# Mutating a minibinder against a bacterial NUDIX domain-containing protein

The target, a bacterial NUDIX domain-containing protein: MNQKKLSSGIAILYWDVKNSEYLYLLLKAYQYWDFPKGMVEKNETPLQAAKREVQEETAIEELDFRWGEIYKETGPYRAGKVARYYIAQVNSCDVSLLANPETGKPEHQDYKWFRFGEANSIVSPRVKSVLLWVNSIVSQPQDNS

The starting binder: MSLEKEIDFVLDEIDYTIEMIAAIIRSNPGSPAGREELRELLRHLREDVRRLRELIEELIRQQ

This is the structural model for those sequences.
Amino acid sequence: MNQKKLSSGIAILYWDVKNSEYLYLLLKAYQYWDFPKGMVEKNETPLQAAKREVQEETAIEELDFRWGEIYKETGPYRAGKVARYYIAQVNSCDVSLLANPETGKPEHQDYKWFRFGEANSIVSPRVKSVLLWVNSIVSQPQDNS
Amino acid sequence: MSLEKEIDFVLDEIDYTIEMIAAIIRSNPGSPAGREELRELLRHLREDVRRLRELIEELIRQQ
């Protein structure tokens, strides 16, 4: 991306069998809830960066890209920033907000698994565009045949 | 924790919200859906600007 600063992350979903719905993992930085993401580094692809940032921020390692390696981007906005989001499912709600070695504190102050409506009401307009896109993909009736 | 980092987050959200408003104004501002989206974007914008003011005032006090 010419002159763009790319962050890459993953909208992570968990199938809540009890309620027959997907839950969305969001992390809180300051007043903002967003999917896990971070800057793409020189020697990695955007997907590799997304997986690394997820592991670093949440300790999640096993990701199921059952909808493919499709993505949506937000931006470019201020300073040429672009955020890219892939979609993956996990089989466990286990999350650990790992400490940043330089600060001794996690990058995010909180996390939660949100139902769609909850997520839609709390995220900023930028993240809402991603959330709606993800929901349109994962809410399609499964062929179940 | 970095005051400058939080200001950067808020500025990014403000910029994106302004671009969304501009896009609606150019396309279909008068429809019921367009009006509702504009109201929601204005609400978010007001919240972000209020937070930005708080952060800048704090930044000034630290100098």

None of these binders was made or tested; all structures and binding effects are predictions.

## Trial 1: K5N, E6P and V10L

In the binder's first helix, K5 formed a salt bridge with target E107, while E6 and V10 touched target Y30 and Y32, respectively. Against the starting sequence, K5N, E6P and V10L lost on predicted binding. The new residues all met these tyrosines, but the bridge vanished and binder F9 lost contacts. Proline may also have strained the helix.

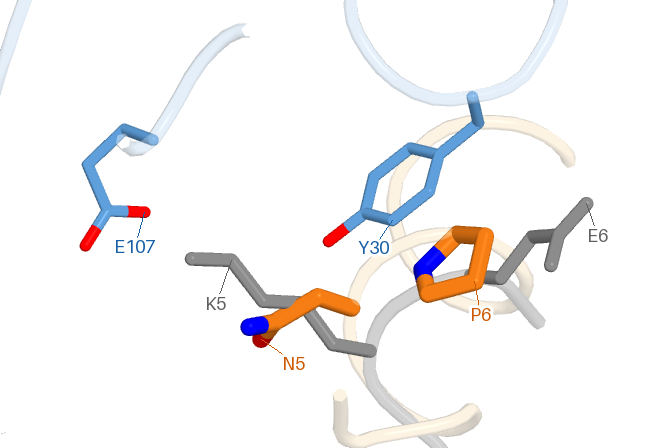
K5N and E6P beside target Y30 and E107, with old side chains gray, new ones orange and target residues blue. Only one of the repeated predictions is pictured each time, with dashes for its possible hydrogen bonds; some don't hold up in repeat predictions, and the text doesn't count them.

## Trial 2: L11D and T17I

Further along that helix, L11 rested against target R78, and T17 grazed target P125. The binder bearing L11D and T17I was predicted to stick worse than the parent sequence. Neither replacement held a steady contact, and binder D8 and D12 lost their salt bridges to R78. Another carboxylate may have overcrowded this acidic patch.

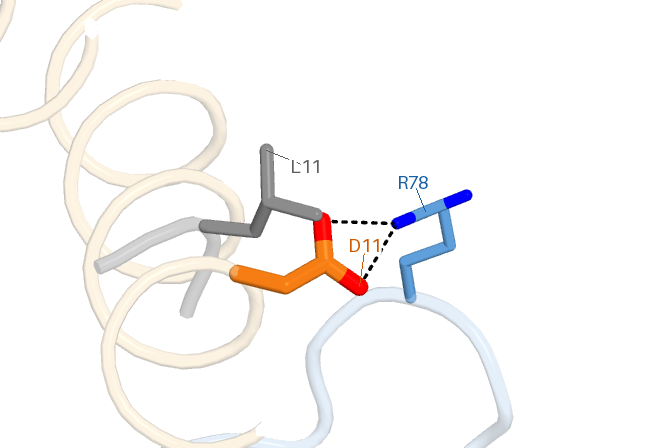
L11D beside target R78.

## Trial 3: L11W, D15Y and H44I

Binder L11 and D15 touched target R78, with D15 hydrogen-bonding to its backbone. On the second helix, H44 met target P125. Modelled binding by the L11W, D15Y and H44I variant trailed that of the parent sequence. Each replacement kept its partner, but the D15 hydrogen bond disappeared, a loss that added bulk perhaps could not repay.

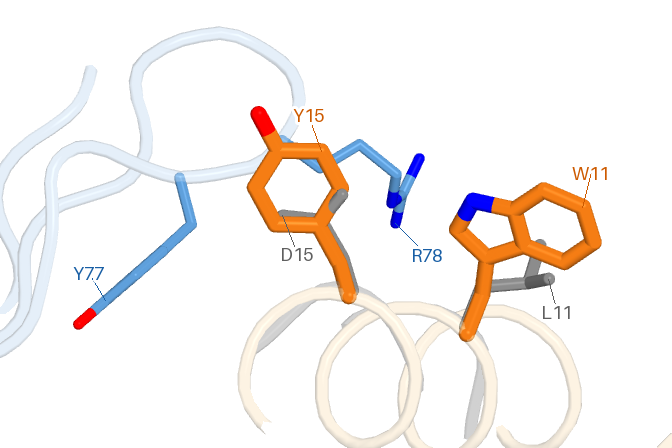
D15Y and L11W with target Y77 and R78.

## Trial 4: S2E and H44W

Binder S2 only brushed target Y30, and H44 lay against target P125. With S2E and H44W, the complex was expected to be more stable, and this variant became the parent sequence. E2 hydrogen-bonded to Y30, while W44 spread across target V123, S124 and P125. The broad indole plausibly suited this surface, though either mutation could explain the gain.

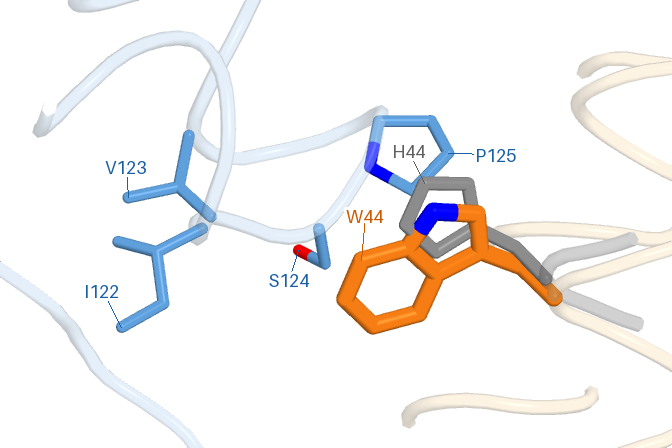
H44W with target I122, V123, S124 and P125.

## Trial 5: K5R and I56V

Binder K5 now skimmed target Y30; I56, on the second helix, had no steady partner. The K5R and I56V variant seemed, in the prediction, to bind about as strongly as the parent sequence, which was retained. V56 stayed off the interface, and R5 bridged to target E107. Competition from water may have limited that pair's value.

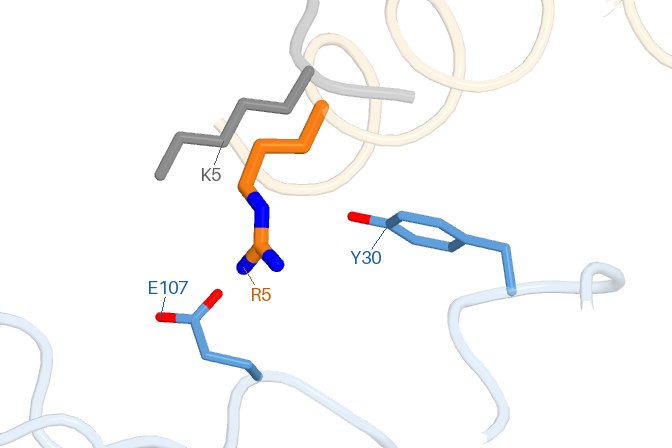
K5R near target Y30 and E107.

## Trial 6: F9I, I18V and E19R

On the first helix, F9 contacted target A29, Y30 and Y32, E19 touched target Y77, and I18 had no lasting contact. Against the parent sequence, F9I, I18V and E19R won on predicted binding and were carried forward. I9 kept both tyrosines, R19 kept Y77, and V18 remained uninvolved. Binder L11 and D12 gained contacts with target R78 and Y77, respectively. The helix may have seated better, but no single mutation could be credited.

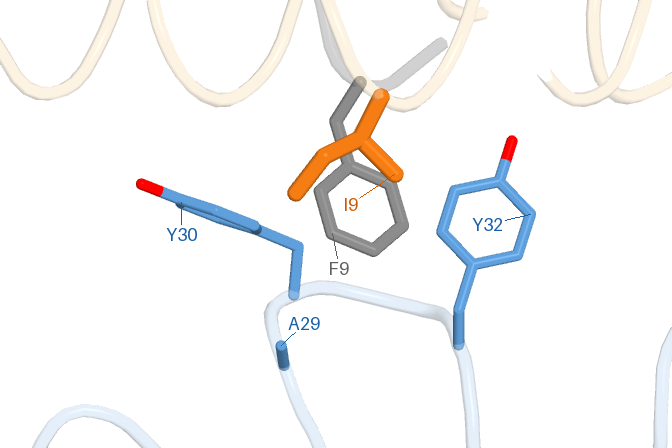
F9I among target A29, Y30 and Y32.

## Trial 7: V10T

Binder V10 leaned on target Y32. The binder bearing V10T was predicted to stick as well as the parent sequence, so valine stayed. T10 only grazed the ring, suggesting that this contact contributed little.

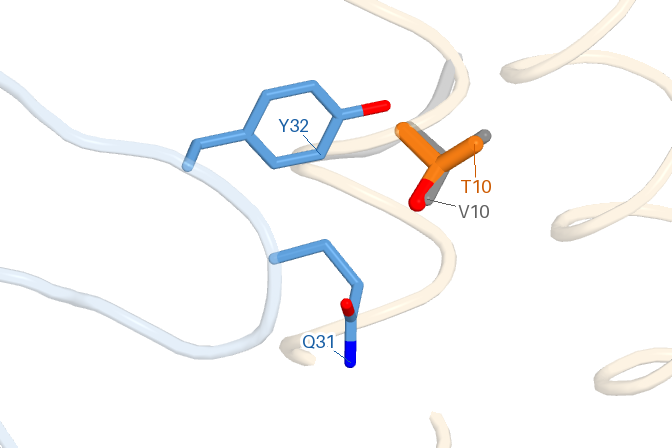
V10T beside target Q31 and Y32.

## Trial 8: E2S, Y16D and D48L

Binder E2 hydrogen-bonded to target Y30, Y16 lay against target P125 and R126, and second-helix D48 hydrogen-bonded to target Y32. Computed binding by the E2S, Y16D and D48L variant fell far behind that of the parent sequence. S2 kept only a backbone hydrogen bond, D16 touched target Y77 and R126, and L48 lost contact. Removing the aromatic ring at position 16 may have been costly, although that change was never isolated.

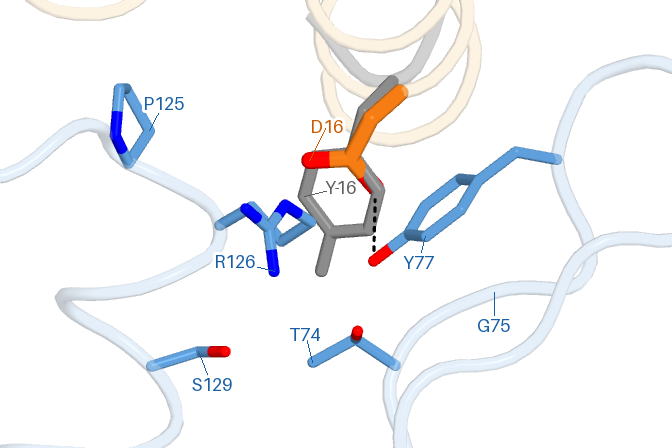
Y16D with target residues including Y77, P125 and R126.

## Trial 9: D12V and E13D

Midway along the first helix, D12 formed salt bridges with target R78 and K81, while E13 bridged to target R126 and hydrogen-bonded to S124. With D12V and E13D, the complex was expected to be far less stable. V12 touched target Y77 and D13 held S124, but neither formed a salt bridge. Valine lacked the charge, and aspartate probably lacked the reach.

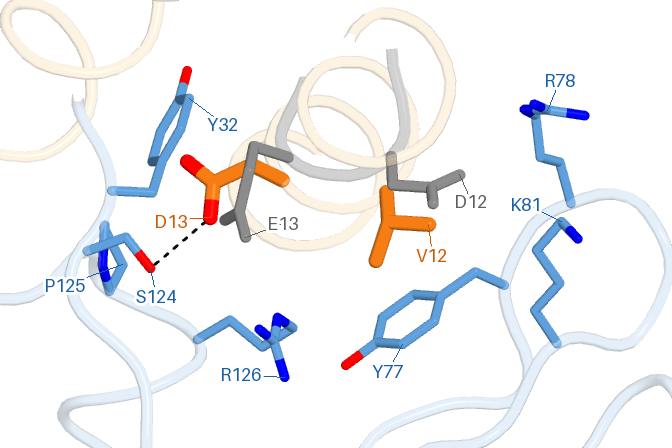
D12V and E13D with target residues including R78, K81, S124 and R126.

## Trial 10: K5M and E6D

Binder K5 and E6 touched target Y30, and K5 also paired with target E107. The K5M and E6D variant appeared, as modelled, to bind about as strongly as the parent sequence and was not kept. D6 retained Y30, but M5 disengaged and binder E2 lost its hydrogen bonds. New contacts from binder R51 to target Y30 and Q31 may have compensated.

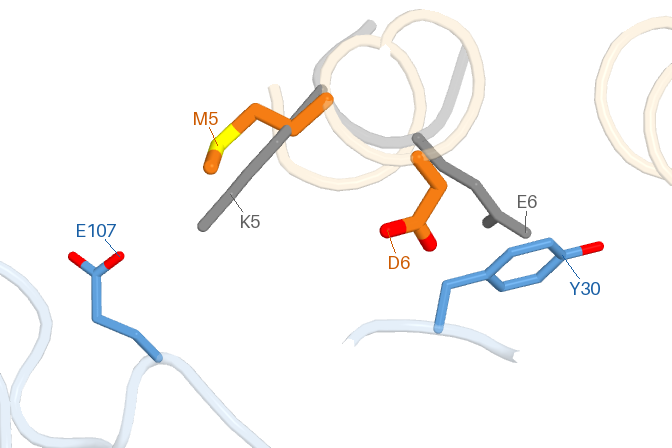
K5M and E6D near target Y30 and E107.

## Trial 11: E13M and D15H

Binder E13 engaged target Y32, S124 and R126, while D15 hydrogen-bonded to the backbone of target R78. Against the parent sequence, E13M and D15H lost on predicted binding. H15 preserved that hydrogen bond, whereas M13 kept only Y32. As in trial 9, losing the salt bridge to R126 was a plausible cause.

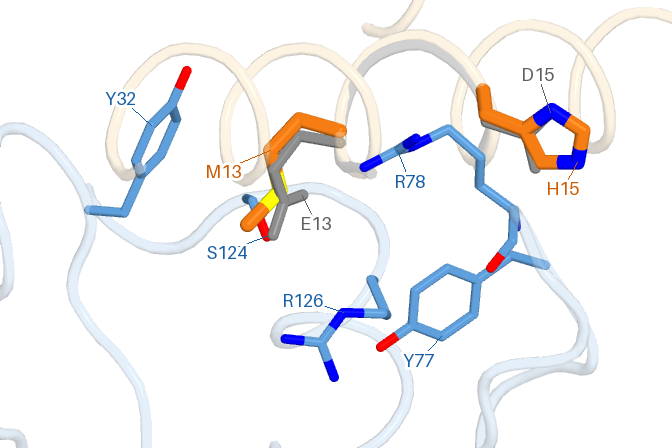
E13M and D15H with target Y32, Y77, R78, S124 and R126.

## Trial 12: L11M, R19G and W44F

Binder L11 touched target R78, R19 touched target Y77, and W44 covered target Y32 and V123 through P125. The binder bearing L11M, R19G and W44F was predicted to hold less well than the parent sequence. M11 retained R78, but G19 lost Y77 and F44 lost Y32. Reduced packing and glycine's poor helix propensity could both have contributed.

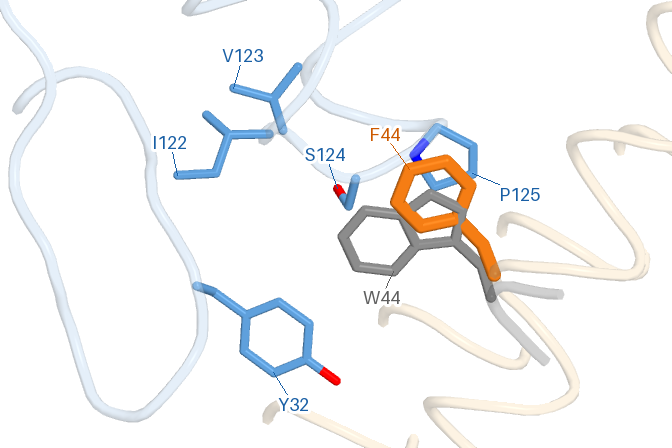
W44F with target Y32 and I122 through P125.

## Trial 13: D48A

On the binder's second helix, D48 touched and hydrogen-bonded to target Y32. Predicted binding by the D48A variant surpassed that of the parent sequence, and the mutation was carried forward. A48 made no steady target contact, but binder E6 now lay against Y32 and hydrogen-bonded to it. Removing the aspartate may have spared the cost of desolvating a charge while another residue satisfied the tyrosine.

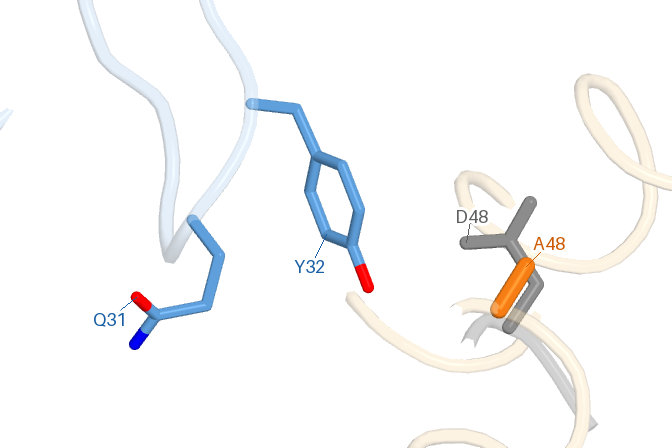
D48A beside target Q31 and Y32.

## Trial 14: E4R, K5R and V10T

Early in the first helix, E4 had no steady partner, K5 touched target Y30, and V10 touched target Y32. With E4R, K5R and V10T, the complex was expected to be about as stable as before, so the parent sequence stood. R4 remained uninvolved, R5 bridged to target E107, and T10 hydrogen-bonded to Y32 as binder E6 let go. One hydrogen bond apparently just replaced another.

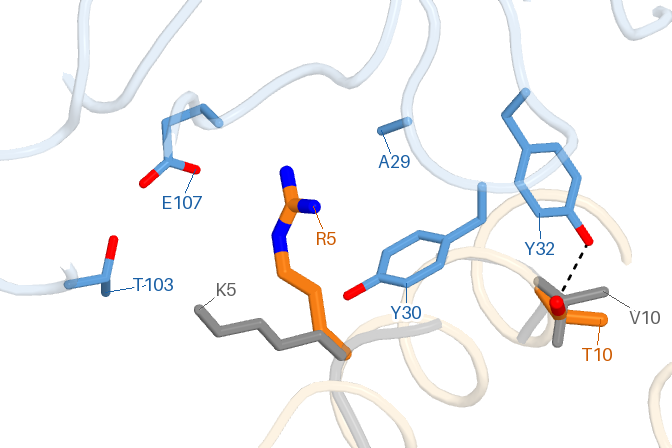
K5R and V10T with target residues including Y30, Y32 and E107.

## Trial 15: K5R, A23E and R50A

Binder K5 touched target Y30, while A23 and R50, on the first and second helices, lacked steady target contacts. In the prediction, the K5R, A23E and R50A variant seemed to bind about as strongly as the parent sequence and was set aside. E23 and A50 stayed off the interface. R5 gained a salt bridge and a hydrogen bond to target E107, again suggesting that this partner offered little.

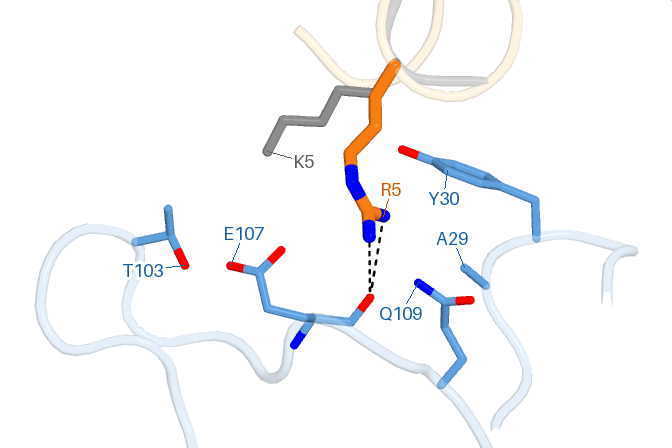
K5R with target residues including Y30 and E107.

## Trial 16: I9G and L11V

Binder I9 nestled against target Y30 and Y32, and L11 against target R78. Compared with the parent sequence, I9G and L11V lost on computed binding. V11 still reached R78, but G9 lost both tyrosines and binder E6 released Y32. Glycine probably left a gap and loosened the helix.

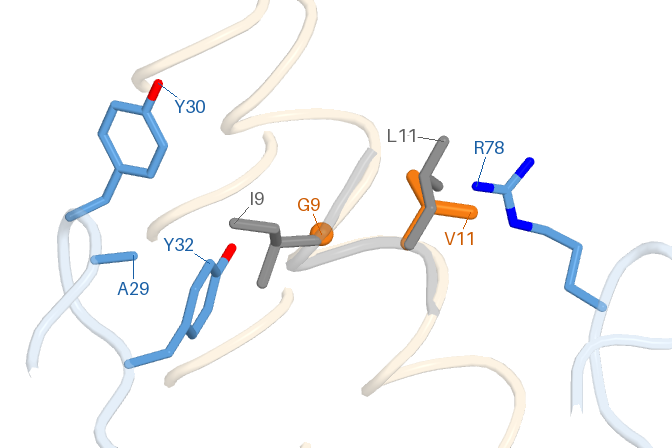
I9G and L11V with target A29, Y30, Y32 and R78.

## What the predictions favored

The best design came from trial 13 and carried S2E, F9I, I18V, E19R, H44W and D48A. It had a confidently modelled interface and was predicted to bind far better than the start.

Its sequence: MELEKEIDIVLDEIDYTVRMIAAIIRSNPGSPAGREELRELLRWLREAVRRLRELIEELIRQQ

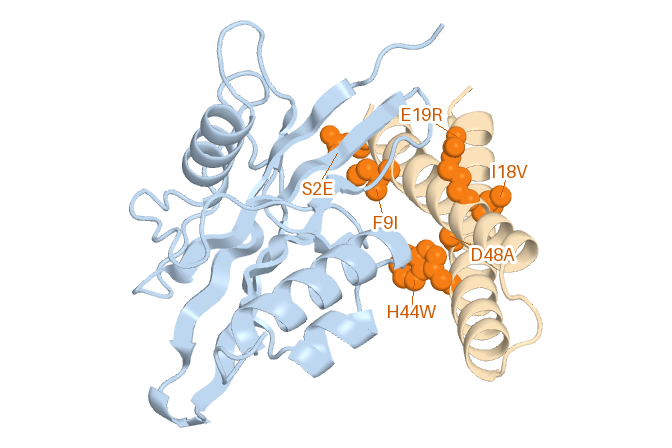
The final complex, with the target pale blue, the binder pale orange and mutated side chains as orange spheres.

The predictions favored an acidic first helix facing the target's basic residues: binder D8 and D12 for R78 and K81, D15 for the R78 backbone, and a full-length glutamate at 13 for R126. Around these, they favored hydrophobic side chains at binder positions 9 and 11, tyrosine at 16 and a long side chain at 19. Binder glutamates at 2 and 6 supplied hydrogen bonds to target Y30 and Y32. On the second helix, the favored design placed tryptophan at 44 over target V123 through P125, with alanine rather than aspartate at 48, the only gain traced to a single mutation.

Pairing with target E107 brought no evident predicted benefit. Although these changes came only in combinations, the predictions argued against removing or shortening the central acids, placing aspartate at 11 or 16, and putting proline or glycine along the first helix's binding face.